# Designing a minibinder against a DUF2959 protein

The target was a DUF2959 domain-containing protein from Verrucomicrobiota.

Target sequence: MKWVLSFLLLSAAFLPCGCQTAYYATMEKFGYEKRDLLKSAVAKARDEQKDAQAQFKDALTRMKEMYNLQGGDLERAYSKLKANQESCNSQAADVRKRIRDMDQVANDLFAEWEKEAATFTNPTFASDSRRKLADTRARYAQLAGSLRGAEATMEPVLKSLGEHVLYLKHNLNAAAIASLKGEATAIQGQIDSLLVQMNASIAEAEAFLKTLN

Starting binder: MIFTKEEVLFMLKQASLDTKRELRRYGRKTGNYKLVNKLIKRVDEIYEAQKAFVEYIYSLKDQ

This is the structural model for those sequences.
């Protein structure tokens, strides 16, 4: 009894946060098209990428603060950087999940569209439908490639940042900070390059969403 | 209006992802990343438990 009640209470804690999820399932059951589901999935992937961009910008800020500290609390600055780095890891994992969900919706849409295009007996309708499908598939591939490229670039950045934080765990002193400025600058450069790729992928998603309107 | 296993798991996954988005936004706004990281770990644990429960229940229907 207590185990079942505890499980149900924990599950209920998610239900208020699932309103958007229930919205999608209801829309599919009431005849909304998979095109609208793809539009929503692309928007969620874009927004997750924007959140990832903000997260890495904050990491950049925390690194600059720590390496420009003038007699301040080094342990507090390190603690903020470490916690931010952990958040960057979890953010990157969720970007991957959003991209996978987006791909599933897109593949389902394209498969359905391909079957429907094959049912036209009107040759003009068949030709126009296949042309629009091919155009949409090509635009999606460009978007998906851009999102995956930015997501793949996150891994070496997260590794570099994670190793930097791990080294400082046992070497948190003024001498280590001074000796690591070059490596810290290199990591900041990696983050700057990643932010540029993220910005490009966000722009690709926005452009794709305009073509679905 | 009976949902499939896949529909239920998708809804639970989106709820988990959306909750973590809001938590990370709160962390960036306030700087309280220690609390946020702890809460994110708990959100992930709850999702995995929900997934296992749903998979178990639907496996009984397939027998």
């Amino acid at each position: 009894m207590k185990w079942v009640l505890s499980f149900l209470l924990l599950s209920a804690a998610f239900l208020p946060c699932g309103c958007q999820t229930a919205y999608y399932a209801t829309m599919e059951k009431f005849g909304y098209e998979k095109r609208d589901l793809l539009k929503s999935a692309v928007a969620k992937a874009r927004d997750e990428q924007k959140d990832a961009q903000a997260q890495f910008k904050d990491a950049l800020t925390r690194m600059k603060e720590m390496y420009n500290l003038q007699g301040g609390d080094l342990e507090r600055a390190y603690s903020k950087l470490k916690a931010n780095q952990e958040s960057c890891n979890s953010q990157a994992a969720d970007v991957r999940k959003r991209i996978r969900d987006m791909d599933q919706v897109a593949n389902d849409l394209f498969a359905e569209w391909e079957k429907e295009a094959a049912t036209f007996t009107n040759p003009t309708f068949a030709s126009d439908s296949r042309r629009k499908l091919a155009d949409t598939r090509a635009r999606y591939a460009q978007l998906a490639g851009s999102l995956r490229g930015a997501e793949a670039t996150m891994e070496p950045v997260l590794k570099s940042l994670g190793e930097h934080v791990l080294y400082l765990k046992h070497n948190l002193n003024a001498a280590a900070i001074a000796s690591l400025k070059g490596e810290a600058t290199a990591i900041q450069g990696q983050i700057d390059s990643l932010l540029v790729q993220m910005n490009a992928s966000i722009a690709e998603a926005e452009a794709f969403l305009k073509t679905l309107n | 209006m009976i949902f499939t296993k896949e529909e239920v798991l998708f809804m639970l996954k989106q709820a988990s992802l959306d909750t973590k988005r809001e938590l990370r936004r709160y962390g960036r706004k306030t700087g309280n990343y220690k609390l946020v990281n702890k809460l994110i770990k708990r959100v992930d644990e709850i999702y995995e438990a929900q997934k296992a429960f749903v998979e178990y229940i639907y496996s009984l229907k397939d027998q």

Every structure and outcome here was computed, and nothing was measured in a laboratory.

## The edges of the interface

The first design carried K34→E in binder helix 2, where the lysine grazed target S79 and A83. After this mutation, predicted affinity was lower than for the starting binder, which remained the baseline. E34 brushed only A83 and the binder shifted position, though such faint contacts did not explain the loss.

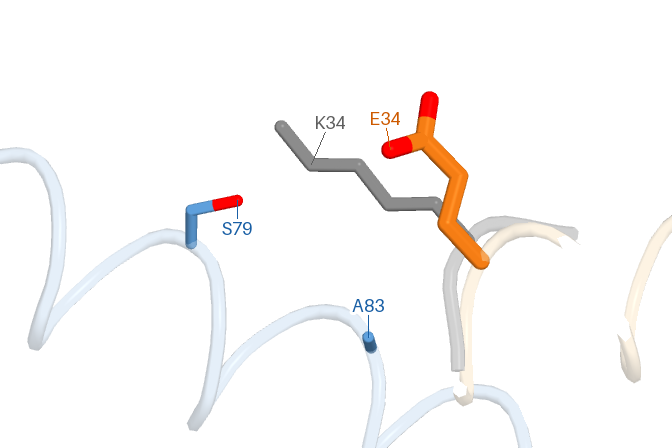
Binder K34→E near target S79 and A83, with the old side chain gray, the new one orange and target residues blue. Throughout, dashed lines are the polar contacts of just the one model drawn; the discussion ignores those that don't recur across predictions.

Binder I2, in a loop, lightly touched target K29. The binder was altered by I2→L, and its modelled grip stayed about the same. L2 made a backbone hydrogen bond to K29, which needs no particular side chain. The mutation was not kept.

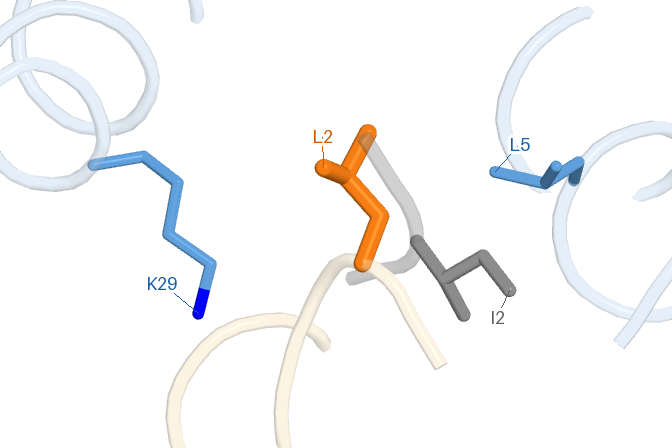
Binder I2→L with target L5 and K29.

## The charged face of helix 1 and its neighbours

R21→K changed a helix 1 arginine that lay against target D47 and D51 and formed a salt bridge with D51. The bottom line was much poorer predicted binding. K21 only skimmed D47, E48 and D51, and binder Y33 lost its hydrogen bond to target N84. Charge alone seemed insufficient: this acidic patch probably needed arginine's reach and broad guanidinium group.

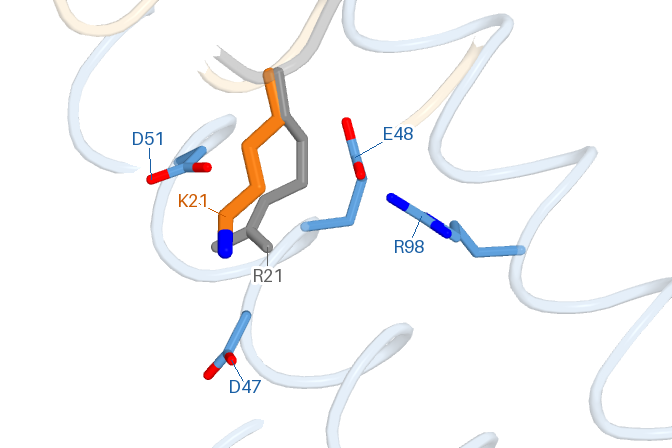
Binder R21→K with target D47, E48, D51 and R98.

The next design combined R21→Y with R24→S. Binder R21 paired with target D51, while R24 bridged to E48 and D94, hydrogen-bonded to S90 and rested on S90, Q91 and D94. After these mutations, predicted affinity was far lower, and the binder could not be placed reliably. Removing both positive charges from an acidic surface was a plausible cause, but their shares could not be separated.

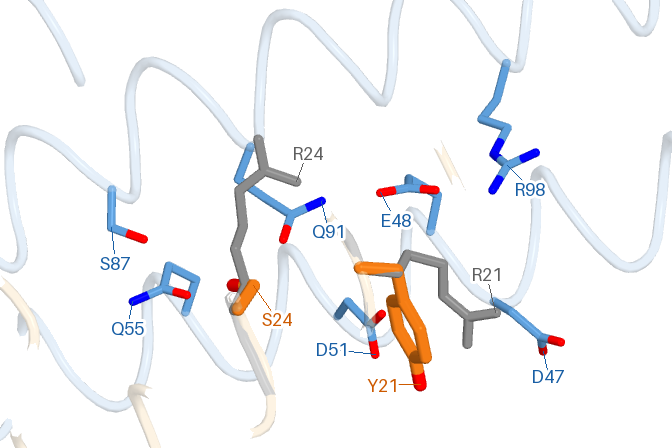
Binder R21→Y and R24→S, laid onto the baseline pose, with target residues including D47, E48, D51 and Q91.

Binder D18 formed salt bridges with target K44 and R98. Y33, on helix 2, hydrogen-bonded to target Q55, D58 and N84 and packed against D58, A83, N84 and S87. The binder was altered by D18→T and Y33→Q, and its modelled grip loosened greatly. No dependable pose emerged. Threonine lacks the charge and glutamine the ring, so either could have been responsible.

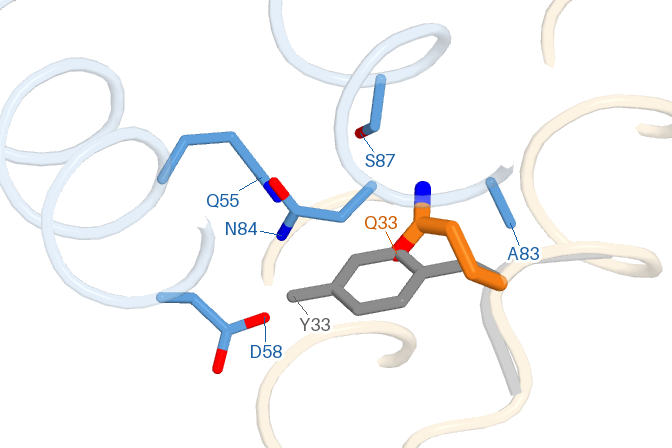
Binder Y33→Q, laid onto the baseline pose, with target Q55, D58, A83, N84 and S87.

N32→D changed a binder loop residue with no lasting target contact. On balance, predicted binding was essentially unaffected. D32 also stayed clear of the target, presumably leaving its charge nothing to act on. The baseline stood.

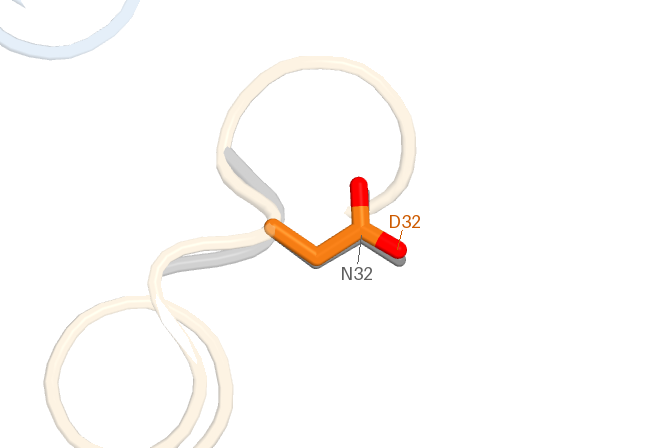
Binder N32→D, with no target residue close enough to draw.

L17→R came with F53→L. Binder L17 nestled against target D94, K97 and R98, whereas F53 made no regular contact. After these mutations, computed affinity dropped sharply, with no trustworthy pose. Leucine can cover the nonpolar stems of lysine and arginine, while R17 may have been repelled by their charged tips. A contribution from F53→L could not be excluded.

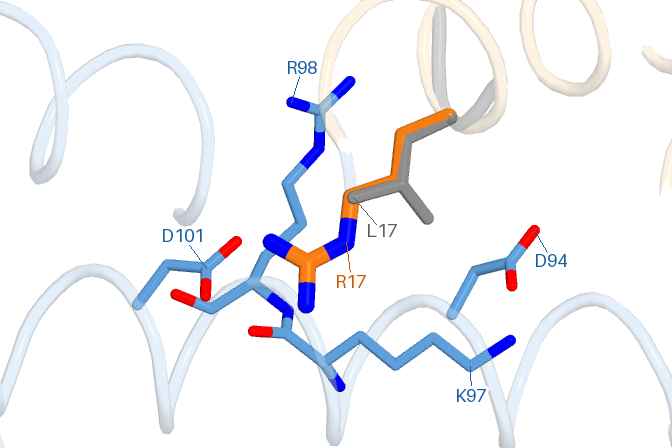
Binder L17→R, laid onto the baseline pose, with target D94, K97, R98 and D101.

Binder Y33 spanned the target surface from Q55 and D58 to A83, N84 and S87. The binder was altered by Y33→K alone, and its predicted grip became far looser. Its placement was left uncertain. Although lysine might have paired with D58, the site apparently needed tyrosine's flat ring and hydroxyl, which glutamine had also lacked.

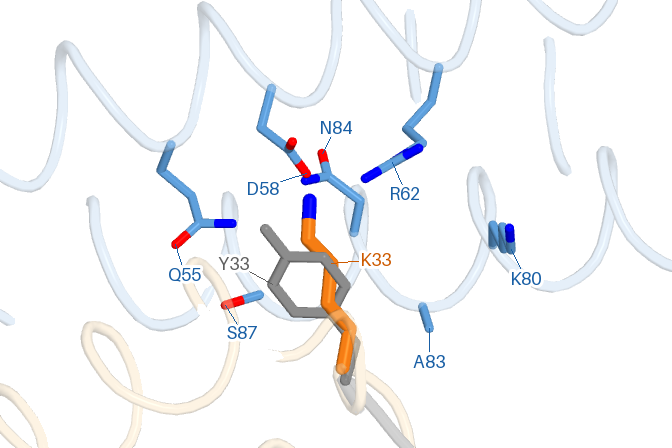
Binder Y33→K, laid onto the baseline pose, with target residues including Q55, D58, A83, N84 and S87.

## Beside the target's N-terminal segment

A15→P was paired with A49→E. Binder A15 made a backbone hydrogen bond to target T21, and A49 had no stable contact. The upshot was much poorer predicted binding, without a convincing pose. Proline has no amide hydrogen and tends to kink helices, so it may have distorted helix 1, though it was never tested apart from E49.

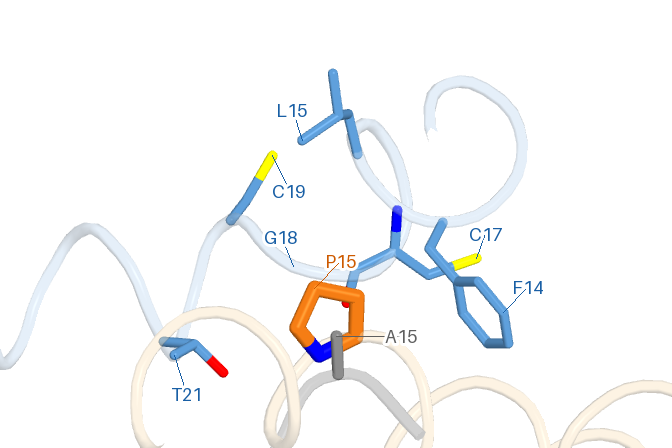
Binder A15→P, laid onto the baseline pose, with target residues including F14, G18, C19 and T21.

Another design joined M11→V to K34→R. Binder M11 lay on target T21, A22 and A25, and K34 grazed S79 and A83. After both mutations, predicted affinity was about the same, and neither was kept. V11 reached only A22, while R34 retained the lysine's light contacts. Methionine's extra packing therefore looked dispensable, unless the effects cancelled.

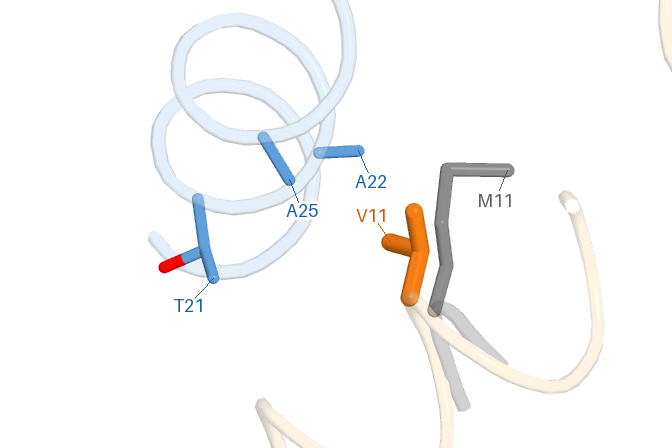
Binder M11→V with target T21, A22 and A25.

Binder I40 only brushed target S90, and F53 had no persistent contact. The binder was altered by I40→V and F53→I, both in helix 2, and its modelled grip tightened. This design became the baseline. V40 still brushed S90 and I53 remained out of contact, but binder Y33 now packed against target Q55. The smaller side chains may have let the helices settle differently; neither could be credited alone.

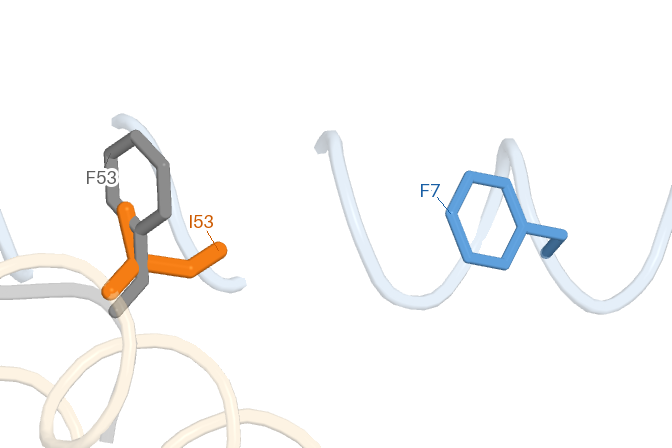
Binder F53→I with target F7.

## Around target D94 and D101

K20→E was combined with I46→V. Binder K20 formed a salt bridge with target D94 while sitting near the like-charged K97, and I46 had no steady contact in this baseline. The result was far poorer predicted binding and no reliable pose. A glutamate might have suited K97, but losing the bridge and facing D94 with a negative charge probably cost more. The effect of V46 was not isolated.

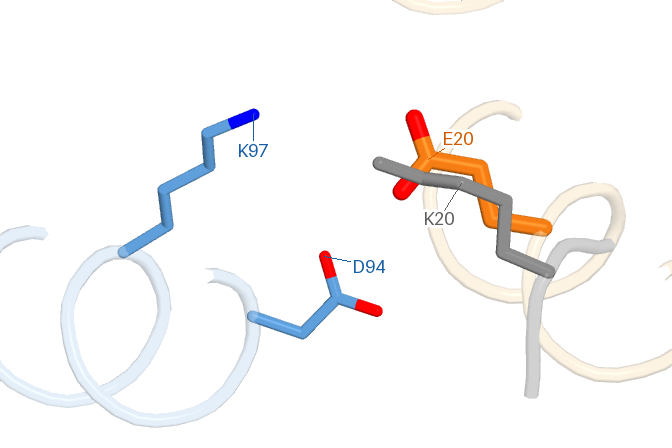
Binder K20→E, laid onto the baseline pose, with target D94 and K97.

R24→K changed the binder arginine that bridged to target E48 and D94, hydrogen-bonded to S90 and lay on S90 and Q91. After this mutation, predicted affinity was lower. K24 kept the D94 bridge and the S90 hydrogen bonds and added one to Q91, while binder R25 settled against target D51. The E48 bridge disappeared, however, suggesting that lysine's small tip could not serve both acids at once.

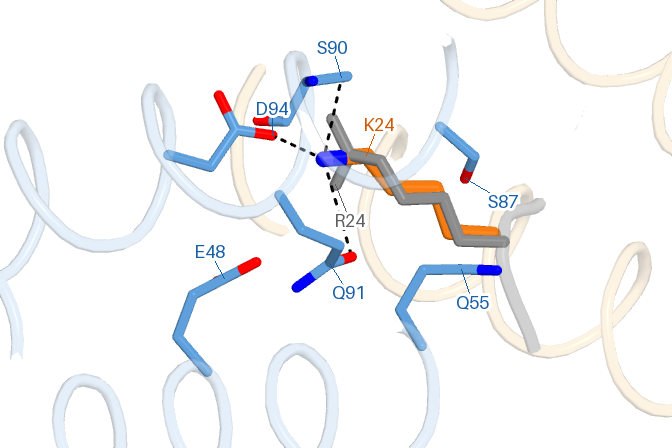
Binder R24→K with target residues including E48, S90, Q91 and D94.

Farther along the binder, Q50 made glancing contact with target F14. The binder was altered by Q50→E, and its computed grip was roughly unchanged. E50 lost that contact, and binder K34 gained a hydrogen bond to target S79. Both changes seemed peripheral, and the baseline was retained.

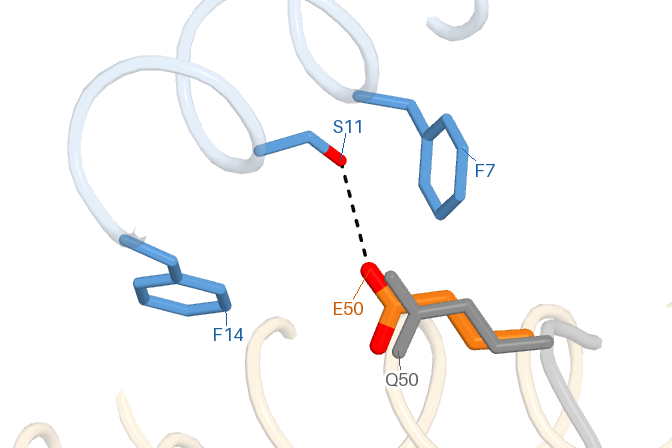
Binder Q50→E with target F7, S11 and F14.

K13→R changed a helix 1 lysine that formed a salt bridge with target D101. The bottom line was improved predicted binding, and the mutation joined the baseline. R13 kept the bridge and also packed against D101, while binder F10 gained contact with target V105. Arginine's broader head probably added surface contact without sacrificing the charge pair.

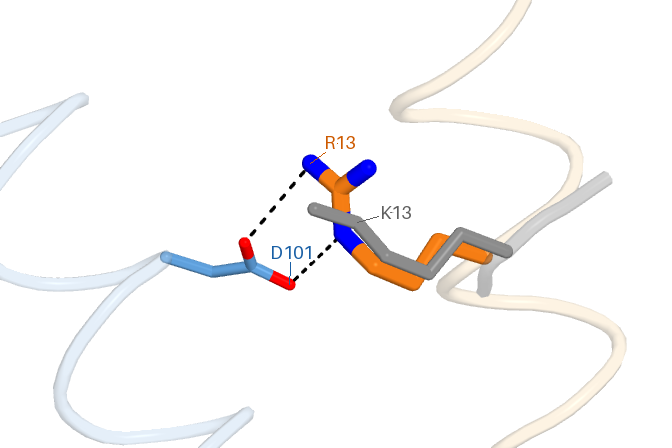
Binder K13→R with target D101.

## Helix 2 near target A83

K34→E was then made in the updated baseline, where the lysine just touched target A83. After this mutation, predicted affinity was about the same, and it was not kept. E34 still grazed A83, and binder N37 lost its packing against target S87. Since the same mutation had been unfavourable earlier, its effect may have depended on the surrounding sequence or pose.

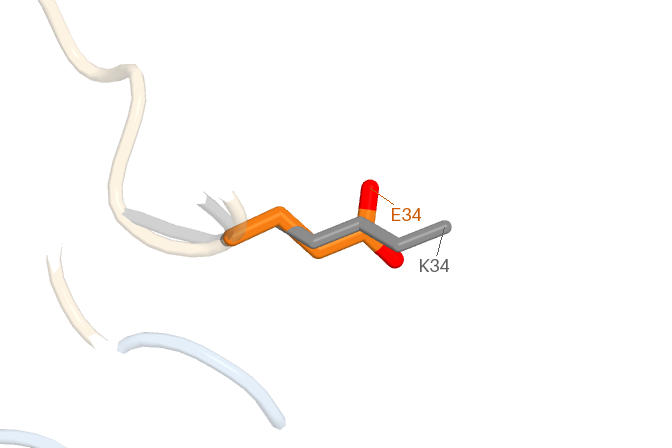
Binder K34→E, with the old binder laid onto the new pose and no target residue close enough to draw.

Binder N37 hydrogen-bonded to the backbone of target A83 and rested on S87. The binder was altered by N37→Q, and its modelled grip loosened greatly. Q37 held no stable contact and the pose moved. Binder R21 lost its packing on target D47, and Y33 lost both its hydrogen bond and its packing with Q55. An extra methylene probably put the amide out of register, disturbing contacts well beyond it.

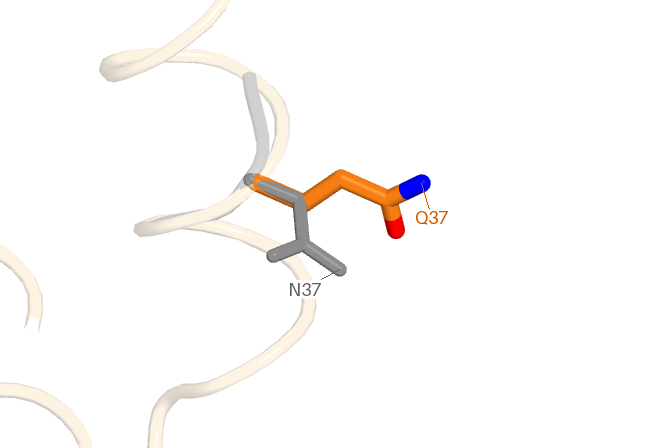
Binder N37→Q, with the old binder laid onto the new pose and no target residue close enough to draw.

## What this target wants

The best design carried K13→R, I40→V and F53→I. It was predicted to bind better than the starting binder, with a confidently modelled interface.

Final binder: MIFTKEEVLFMLRQASLDTKRELRRYGRKTGNYKLVNKLVKRVDEIYEAQKAIVEYIYSLKDQ

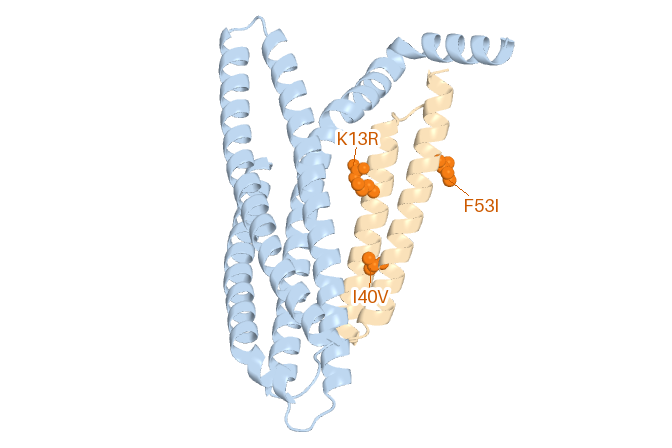
The final complex, with the target pale blue, the binder pale orange and side chains that differ from the start as orange spheres.

The predictions favoured arginines on binder helix 1 facing the target's acids: R13 at D101, R21 at D47 and D51, and R24 between E48 and D94. Lysine did less well at each position. On helix 2, they favoured tyrosine at 33, for packing and hydrogen bonding around target Q55, D58 and N84, and a short asparagine at 37 to meet the A83 backbone.

Evidence from paired mutations was less direct. It supported a nonpolar binder L17 against target K97 and R98, an acidic D18 facing K44 and R98, a positive K20 beside D94, and the smaller V40 and I53 together. Binder E7, F10, Q14 and R28 also contacted the target but were never varied. Binder positions 2, 11, 32 and 50 appeared tolerant of the changes tried.

The predictions argued against proline within helix 1, against placing like charges at target D94 or K97 and R98 at the expense of existing contacts, and against assuming that a conservative mutation is harmless where the length and shape of a side chain set its contacts.